# Side-chain requirements of a minibinder against a Rhodobacterales antibiotic biosynthesis monooxygenase

The surface that the binder covers on this Rhodobacterales antibiotic biosynthesis monooxygenase combines a stretch of β-strand with neighbouring helices, and it carries both charged and nonpolar side chains. Everything said here about binding, structures and outcomes alike, derives from computational prediction rather than measurement.

Target sequence: MYVVTVSLTAVAGRAAELRAVLAENAARSVADEPGCRRFDVCETEGAPGRFFLYELYDDRAAFDSHLATPHYAVFRDRSAALVQDKEVQTHVLDPR

Starting binder sequence: MSKEKIKKILKDVSPDLSEADAENIVKNLLKNHKIESLEDLVEALKIQGVVDPKRIEEVLKKY

The target's strand residues at the site are Gln84 to Val88 and Thr90, preceded by Val83 in a loop. Its helices contribute Arg60, Phe63, Asp64, Leu67, Ala68, Tyr72, Arg76, Ala80 and Ala81.

The starting design is a helical minibinder of 63 residues that cannot be placed on the target with confidence. Each trial alters the best design so far, called the incumbent, and is compared with it.

## 1. Glu43→Trp

Glu43→Trp, in the binder's third helix, underperforms the starting design in silico and is dropped. A bulky aromatic ring replaces a carboxylate, but neither design has a reliable pose from which to trace the loss to a contact.

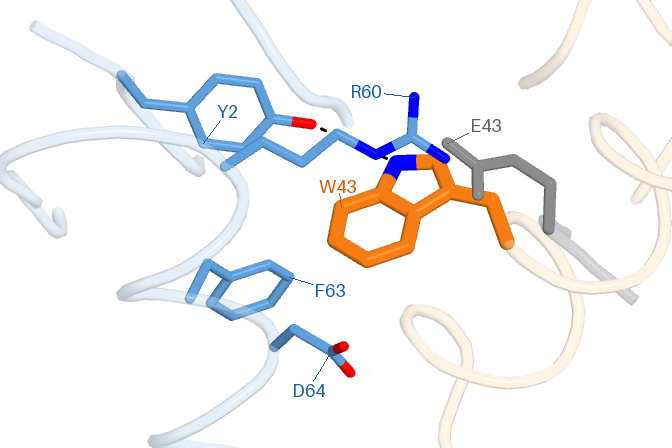
Glu43→Trp, with the old side chain in gray, the new one in orange, and target Tyr2, Arg60, Phe63 and Asp64 in blue. Here and below, any dashes link polar atoms that lie close in one sampled model; some don't hold up in repeat predictions, and the text doesn't count them.

## 2. Glu43→Asp

With Glu43→Asp, the binder performs on a par with the starting design, which remains the incumbent. The binding mode is still unresolved, although the contrast with tryptophan suggests that a shorter side chain is tolerated when it keeps the negative charge.

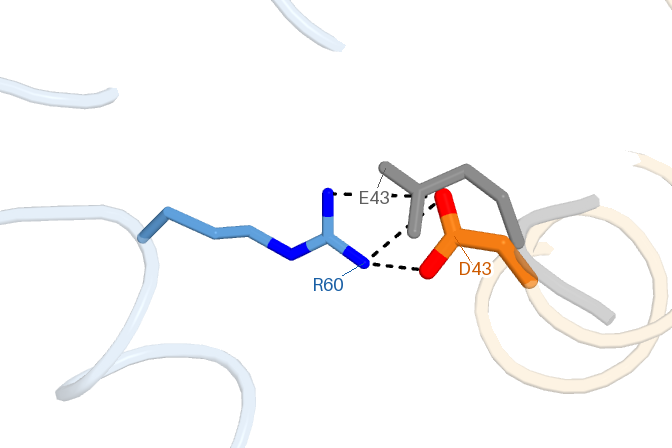
Glu43→Asp, shown with target Arg60.

## 3. Ile47→Ser

Ile47→Ser, a turn further along the third helix, underperforms in silico and is not kept. Trading a branched hydrocarbon for a small hydroxyl group may remove useful nonpolar surface, though neither model is certain enough to show where.

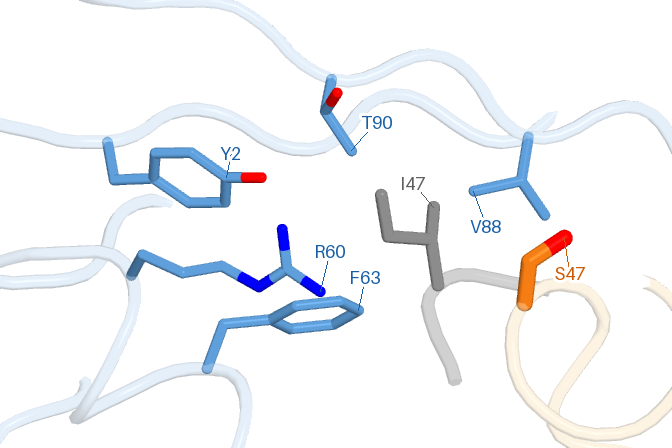
Ile47→Ser, with target Tyr2, Arg60, Phe63, Val88 and Thr90.

## 4. Lys46→Val

The third-helix change Lys46→Val makes no appreciable computed difference, so the incumbent stands. The binder's placement is as doubtful with a short nonpolar side chain here as with a long cationic one.

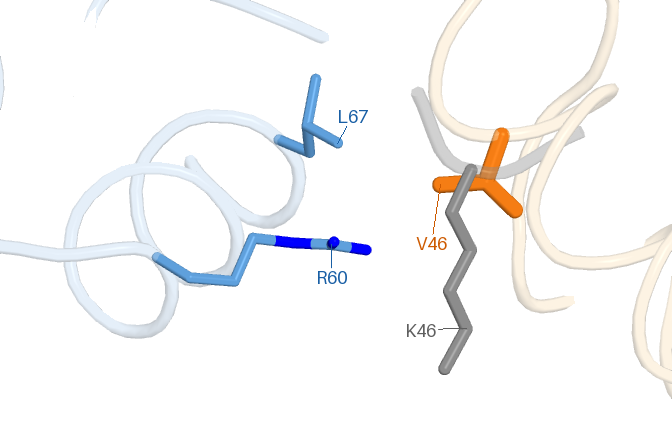
Lys46→Val, shown with target Arg60 and Leu67.

## 5. Asn32→Tyr/Ile47→Asp

Asn32→Tyr/Ile47→Asp underperforms the starting design in silico and is discarded. It adds an aromatic ring to the second helix and a charge to the third, without yielding a dependable pose. The result fits a preference for nonpolar character at binder position 47, but the tyrosine could equally be responsible.

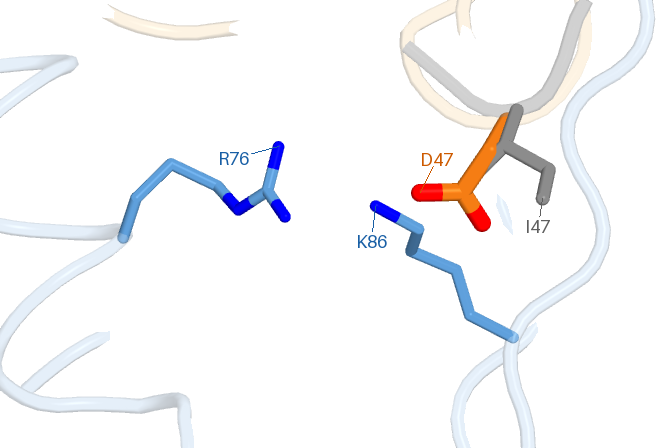
Ile47→Asp, with the old binder laid onto the new pose and target Arg76 and Lys86 drawn.

## 6. Val13→Ile

Val13→Ile, in the first helix, outperforms the starting design in silico and gives a new incumbent. The binder now adopts a defined pose, yet Ile13 makes no persistent contact with the target. The benefit is presumably indirect: an extra methylene group may improve packing within the binder and so steady the helices that form the interface.

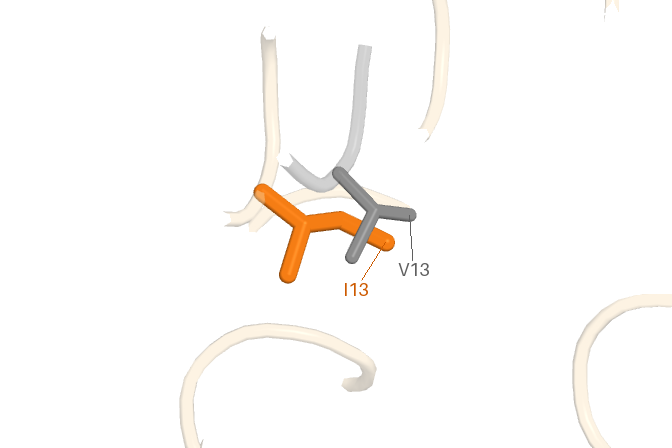
Val13→Ile, with no target residue near enough to be drawn.

## 7. Glu43→Ser

Against this incumbent, Glu43→Ser underperforms in silico and is rejected. Binder Glu43 forms a salt bridge with target Arg60, whereas the serine variant can no longer be positioned reliably. Serine is short and neutral, so loss of the ion pair is a likely cause. That reading also fits the earlier tolerance of aspartate and the setback with tryptophan.

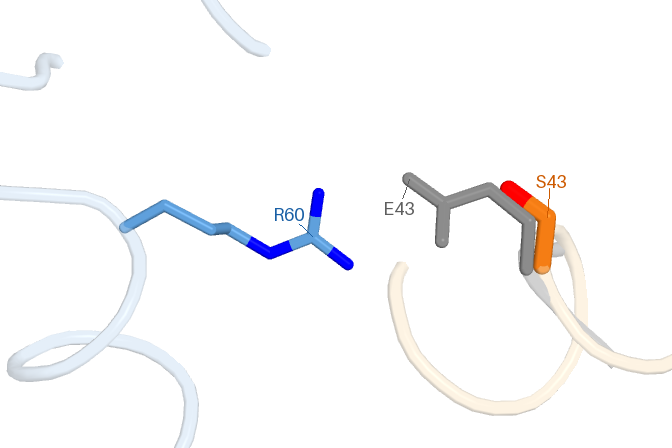
Glu43→Ser, shown with target Arg60.

## 8. Val51→Thr

Val51→Thr, in the loop after the third helix, underperforms in silico, and valine stays. Binder Val51 only grazes target Arg76, yet the pose becomes uncertain with threonine, which has a similar shape but carries a hydroxyl group. So marginal a contact does not explain the result.

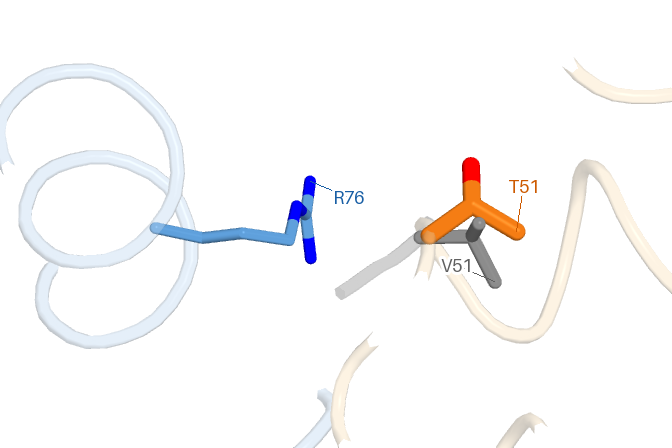
Val51→Thr, shown with target Arg76.

## 9. Gln48→Asp

Gln48→Asp, at the end of the third helix, outperforms the incumbent by a wide margin in silico and is carried forward with Ile13. Binder Gln48 makes a backbone hydrogen bond to target Lys86 and rests against target Val88. Aspartate keeps the hydrogen bond and gives up the packing.

The contacts alone do not account for so large a gain. A shorter side chain may fit more easily beside the strand, and its negative charge may suit the neighbourhood of Lys86, although no salt bridge is modelled.

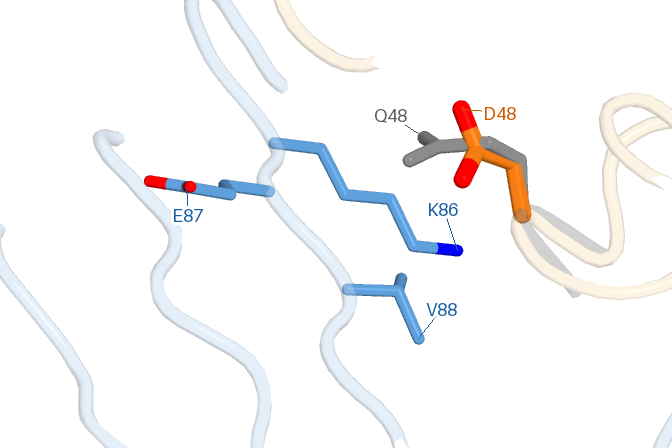
Gln48→Asp, with target Lys86, Glu87 and Val88.

## 10. Asn28→Asp/Ile47→Leu

The pair Asn28→Asp/Ile47→Leu severely underperforms in silico and is abandoned. In the incumbent, Asn28 of the second helix lightly brushes target Gln84, Asp85 and Lys86, while Ile47 lies against target Val88 and Thr90. The variant has no trustworthy pose.

Either change could be responsible. Aspartate removes a side-chain hydrogen-bond donor and brings negative charge near target Asp85, while leucine branches differently from isoleucine and may fit the strand less well.

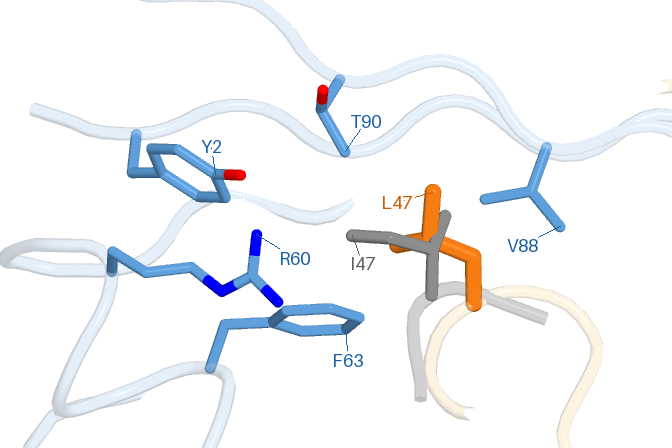
Ile47→Leu, with target Tyr2, Arg60, Phe63, Val88 and Thr90.

## 11. Asp21→Leu/Lys27→Gly

Asp21→Leu/Lys27→Gly, both in the second helix, underperforms heavily in silico, leaving the incumbent in place. Beforehand, binder Asp21 sits against target Ala80 and Ala81, and Lys27 just reaches target Gln84. Afterwards, the placement is unresolved. Glycine may destabilise the helix by freeing its backbone, but this trial cannot separate that effect from the leucine's.

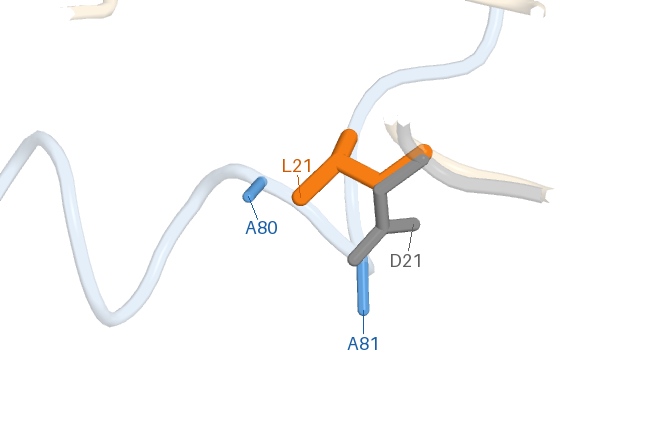
Asp21→Leu, with the variant laid onto the earlier design's pose and target Ala80 and Ala81 drawn.

## 12. Lys11→Met

Lys11→Met roughly matches the incumbent in silico and is not adopted. Neither side chain engages the target consistently from this first-helix position, which probably explains why removing the charge matters little.

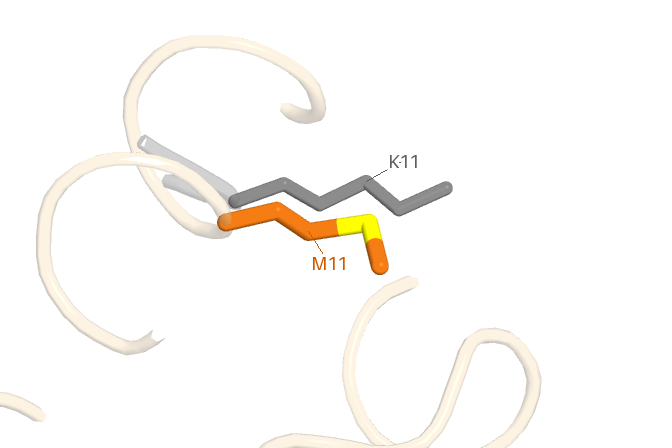
Lys11→Met, with no target residue close enough to appear.

## 13. Asp21→Ile

Computed performance is essentially unchanged by Asp21→Ile, so aspartate is retained. Isoleucine covers the same target residues, Ala80 and Ala81, and binder Asn28 gains a hydrogen bond to the backbone of target Gln84 without a net benefit.

The alanine patch thus appears to accept either an acidic or a nonpolar partner. This shifts suspicion in trial 11 towards Gly27, although leucine and isoleucine need not behave alike.

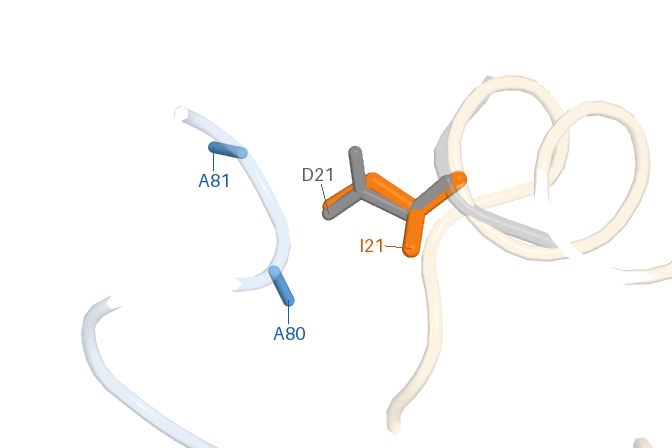
Asp21→Ile, shown with target Ala80 and Ala81.

## 14. Ile47→Leu/Asp48→Phe

Ile47→Leu/Asp48→Phe greatly underperforms in silico, and neither change is kept. The incumbent uses Ile47 to cover target Val88 and Thr90, and Asp48 for a backbone hydrogen bond to target Lys86. With both replaced, the binder has no well-defined position. Phenylalanine may crowd the strand, but Leu47 also features in the large loss of trial 10, and neither is tested alone.

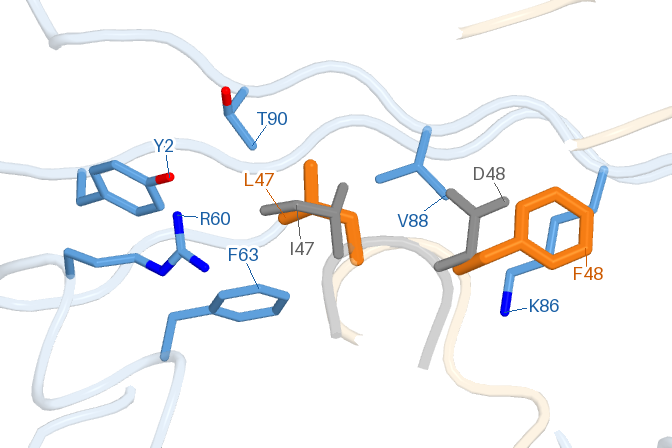
Ile47→Leu/Asp48→Phe, with target Tyr2, Arg60, Phe63, Lys86, Val88 and Thr90.

## 15. Lys27→Arg

With Lys27→Arg, the design outperforms the incumbent in silico and replaces it. Where lysine only skims target Gln84, arginine hydrogen-bonds to that residue's backbone and forms a salt bridge with target Asp85. The adjacent binder residue, Asn28, also gains hydrogen bonds to the backbone of target Gln84 and Lys86.

Since the charge is conserved, the advantage probably comes from the guanidinium group, whose reach and spread of donors let it engage a backbone carbonyl and a carboxylate together.

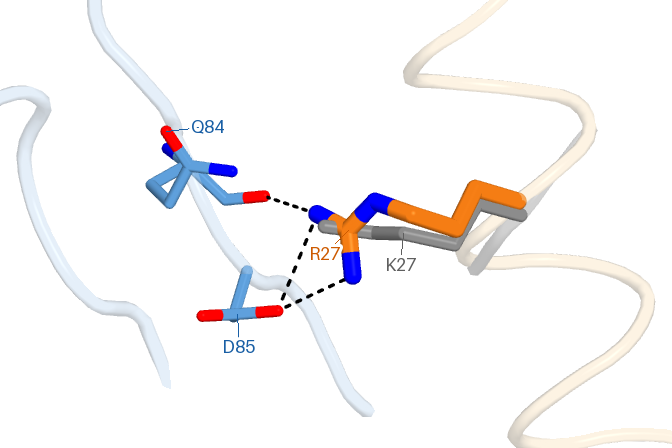
Lys27→Arg, shown with target Gln84 and Asp85.

## 16. Asp16→Lys

Asp16→Lys is about level with the incumbent in silico and is not carried forward. This binder loop position has no stable target contact before or after, consistent with its tolerance of a charge reversal.

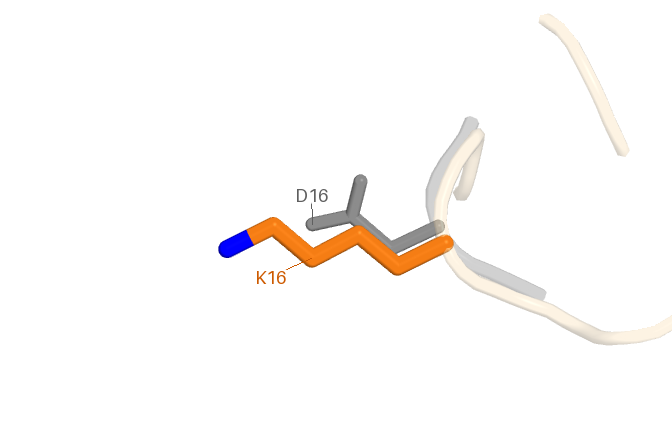
Asp16→Lys, with no target residue within drawing range.

## 17. Val42→Ala/Lys54→Asn

Val42→Ala/Lys54→Asn outperforms the incumbent in silico, and both changes are adopted. Position 42, in the third helix, has no lasting target contact with either side chain. In the fourth helix, Asn54 gives up the faint contact of Lys54 with target Ala68.

The new interactions arise at binder Lys46, which now lies against target Asp64 and forms a salt bridge with it, while also approaching the like charge of target Arg60. A small adjustment of the helices may be responsible, but neither change can be credited individually.

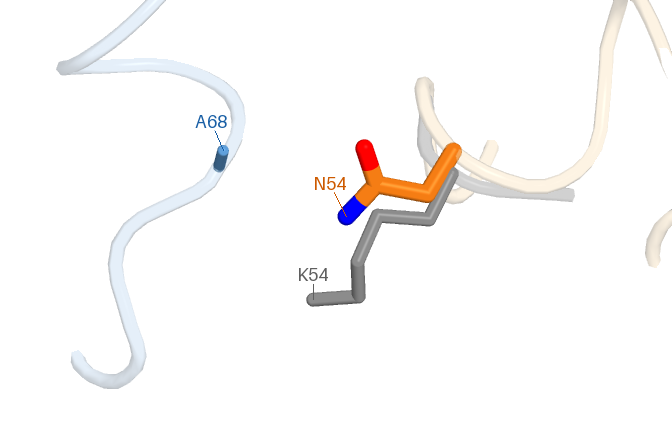
Lys54→Asn, shown with target Ala68.

## 18. Asn28→His

The Asn28→His variant underperforms in silico and is set aside. Histidine still rests against target Asp85 but loses the hydrogen bonds that asparagine makes to the backbone of target Gln84 and Lys86. A compact amide can donate and accept hydrogen bonds at a spacing suited to a strand, and the larger ring seems unable to reproduce that geometry.

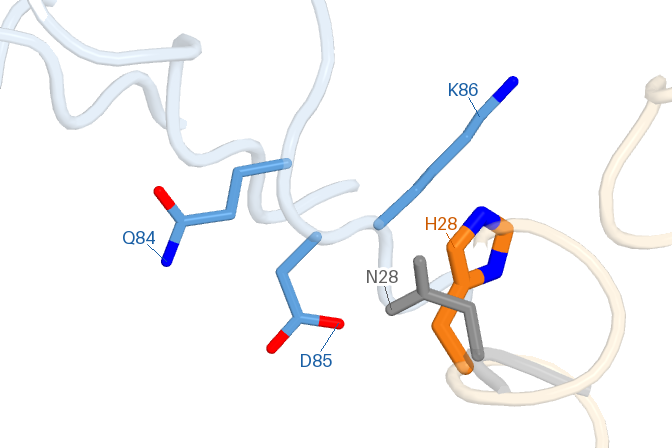
Asn28→His, with target Gln84, Asp85 and Lys86.

## 19. Asp48→Gly

Asp48→Gly underperforms the incumbent in silico, so aspartate remains. The backbone hydrogen bond to target Lys86 survives, but binder Ile47 leaves target Val88 and meets target Phe63. Glycine may loosen the end of the helix and let its neighbour shift. Glutamine, aspartate and glycine all support the backbone bond, so the advantage of aspartate probably lies in its size, charge or conformational preference.

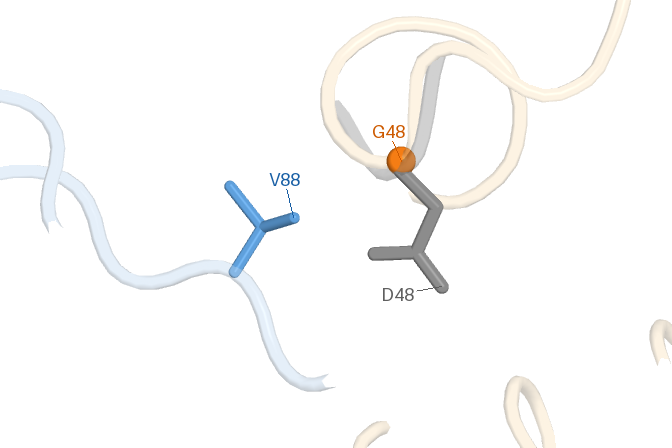
Asp48→Gly, shown with target Val88.

## The resulting design

The best design is that of trial 17, which carries Val13→Ile/Lys27→Arg/Val42→Ala/Gln48→Asp/Lys54→Asn. It far outperforms the starting design in silico, and its interface is predicted with confidence.

Final binder sequence: MSKEKIKKILKDISPDLSEADAENIVRNLLKNHKIESLEDLAEALKIDGVVDPNRIEEVLKKY

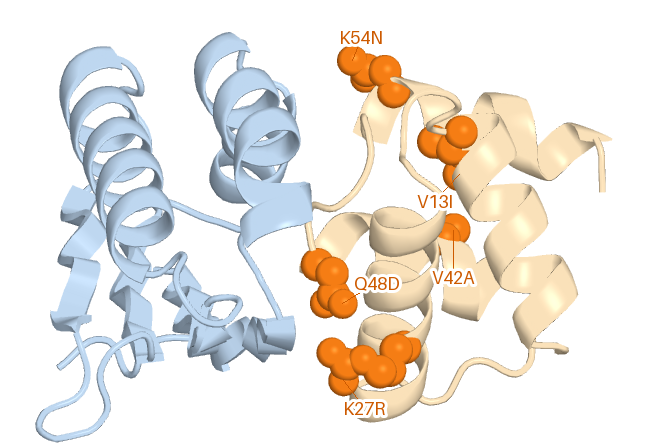
The whole final complex, with the target in pale blue, the binder in pale orange, and side chains that differ from the start as orange spheres.

## What this target asks of a binder

The predictions favor a second helix whose polar side chains complement the target's strand. Arginine at binder position 27 engages both the Gln84 backbone and Asp85 of the target, and asparagine at 28 bonds to the Gln84 and Lys86 backbone. Binder Asn24 and Asn32 extend this network to the backbone of target Val83, Gln84 and Lys86, and binder Lys31 pairs with target Asp85, although none of these supporting positions is varied alone. Position 21 accepts aspartate or isoleucine against target Ala80 and Ala81.

On the third helix, the models favor an acid at 43 opposite target Arg60, isoleucine at 47 against target Val88 and Thr90, and aspartate at 48 beside target Lys86. Binder Lys46 pairs with target Asp64, though the value of that contact is not isolated. Beyond the helix, binder Gly49 makes a backbone hydrogen bond to target Tyr72, and Pro53 rests on target Leu67 and Ala68. Ile13 and the Ala42/Asn54 pair improve predicted binding without steady contacts of their own, so positions outside the interface also merit attention.

The predictions disfavor tryptophan or serine at 43, serine at 47, glutamine or glycine at 48, histidine at 28 and threonine at 51. Leu47, Asp47, Asp28, Gly27 and Phe48 also warrant caution, although each underperforms only in the company of another change.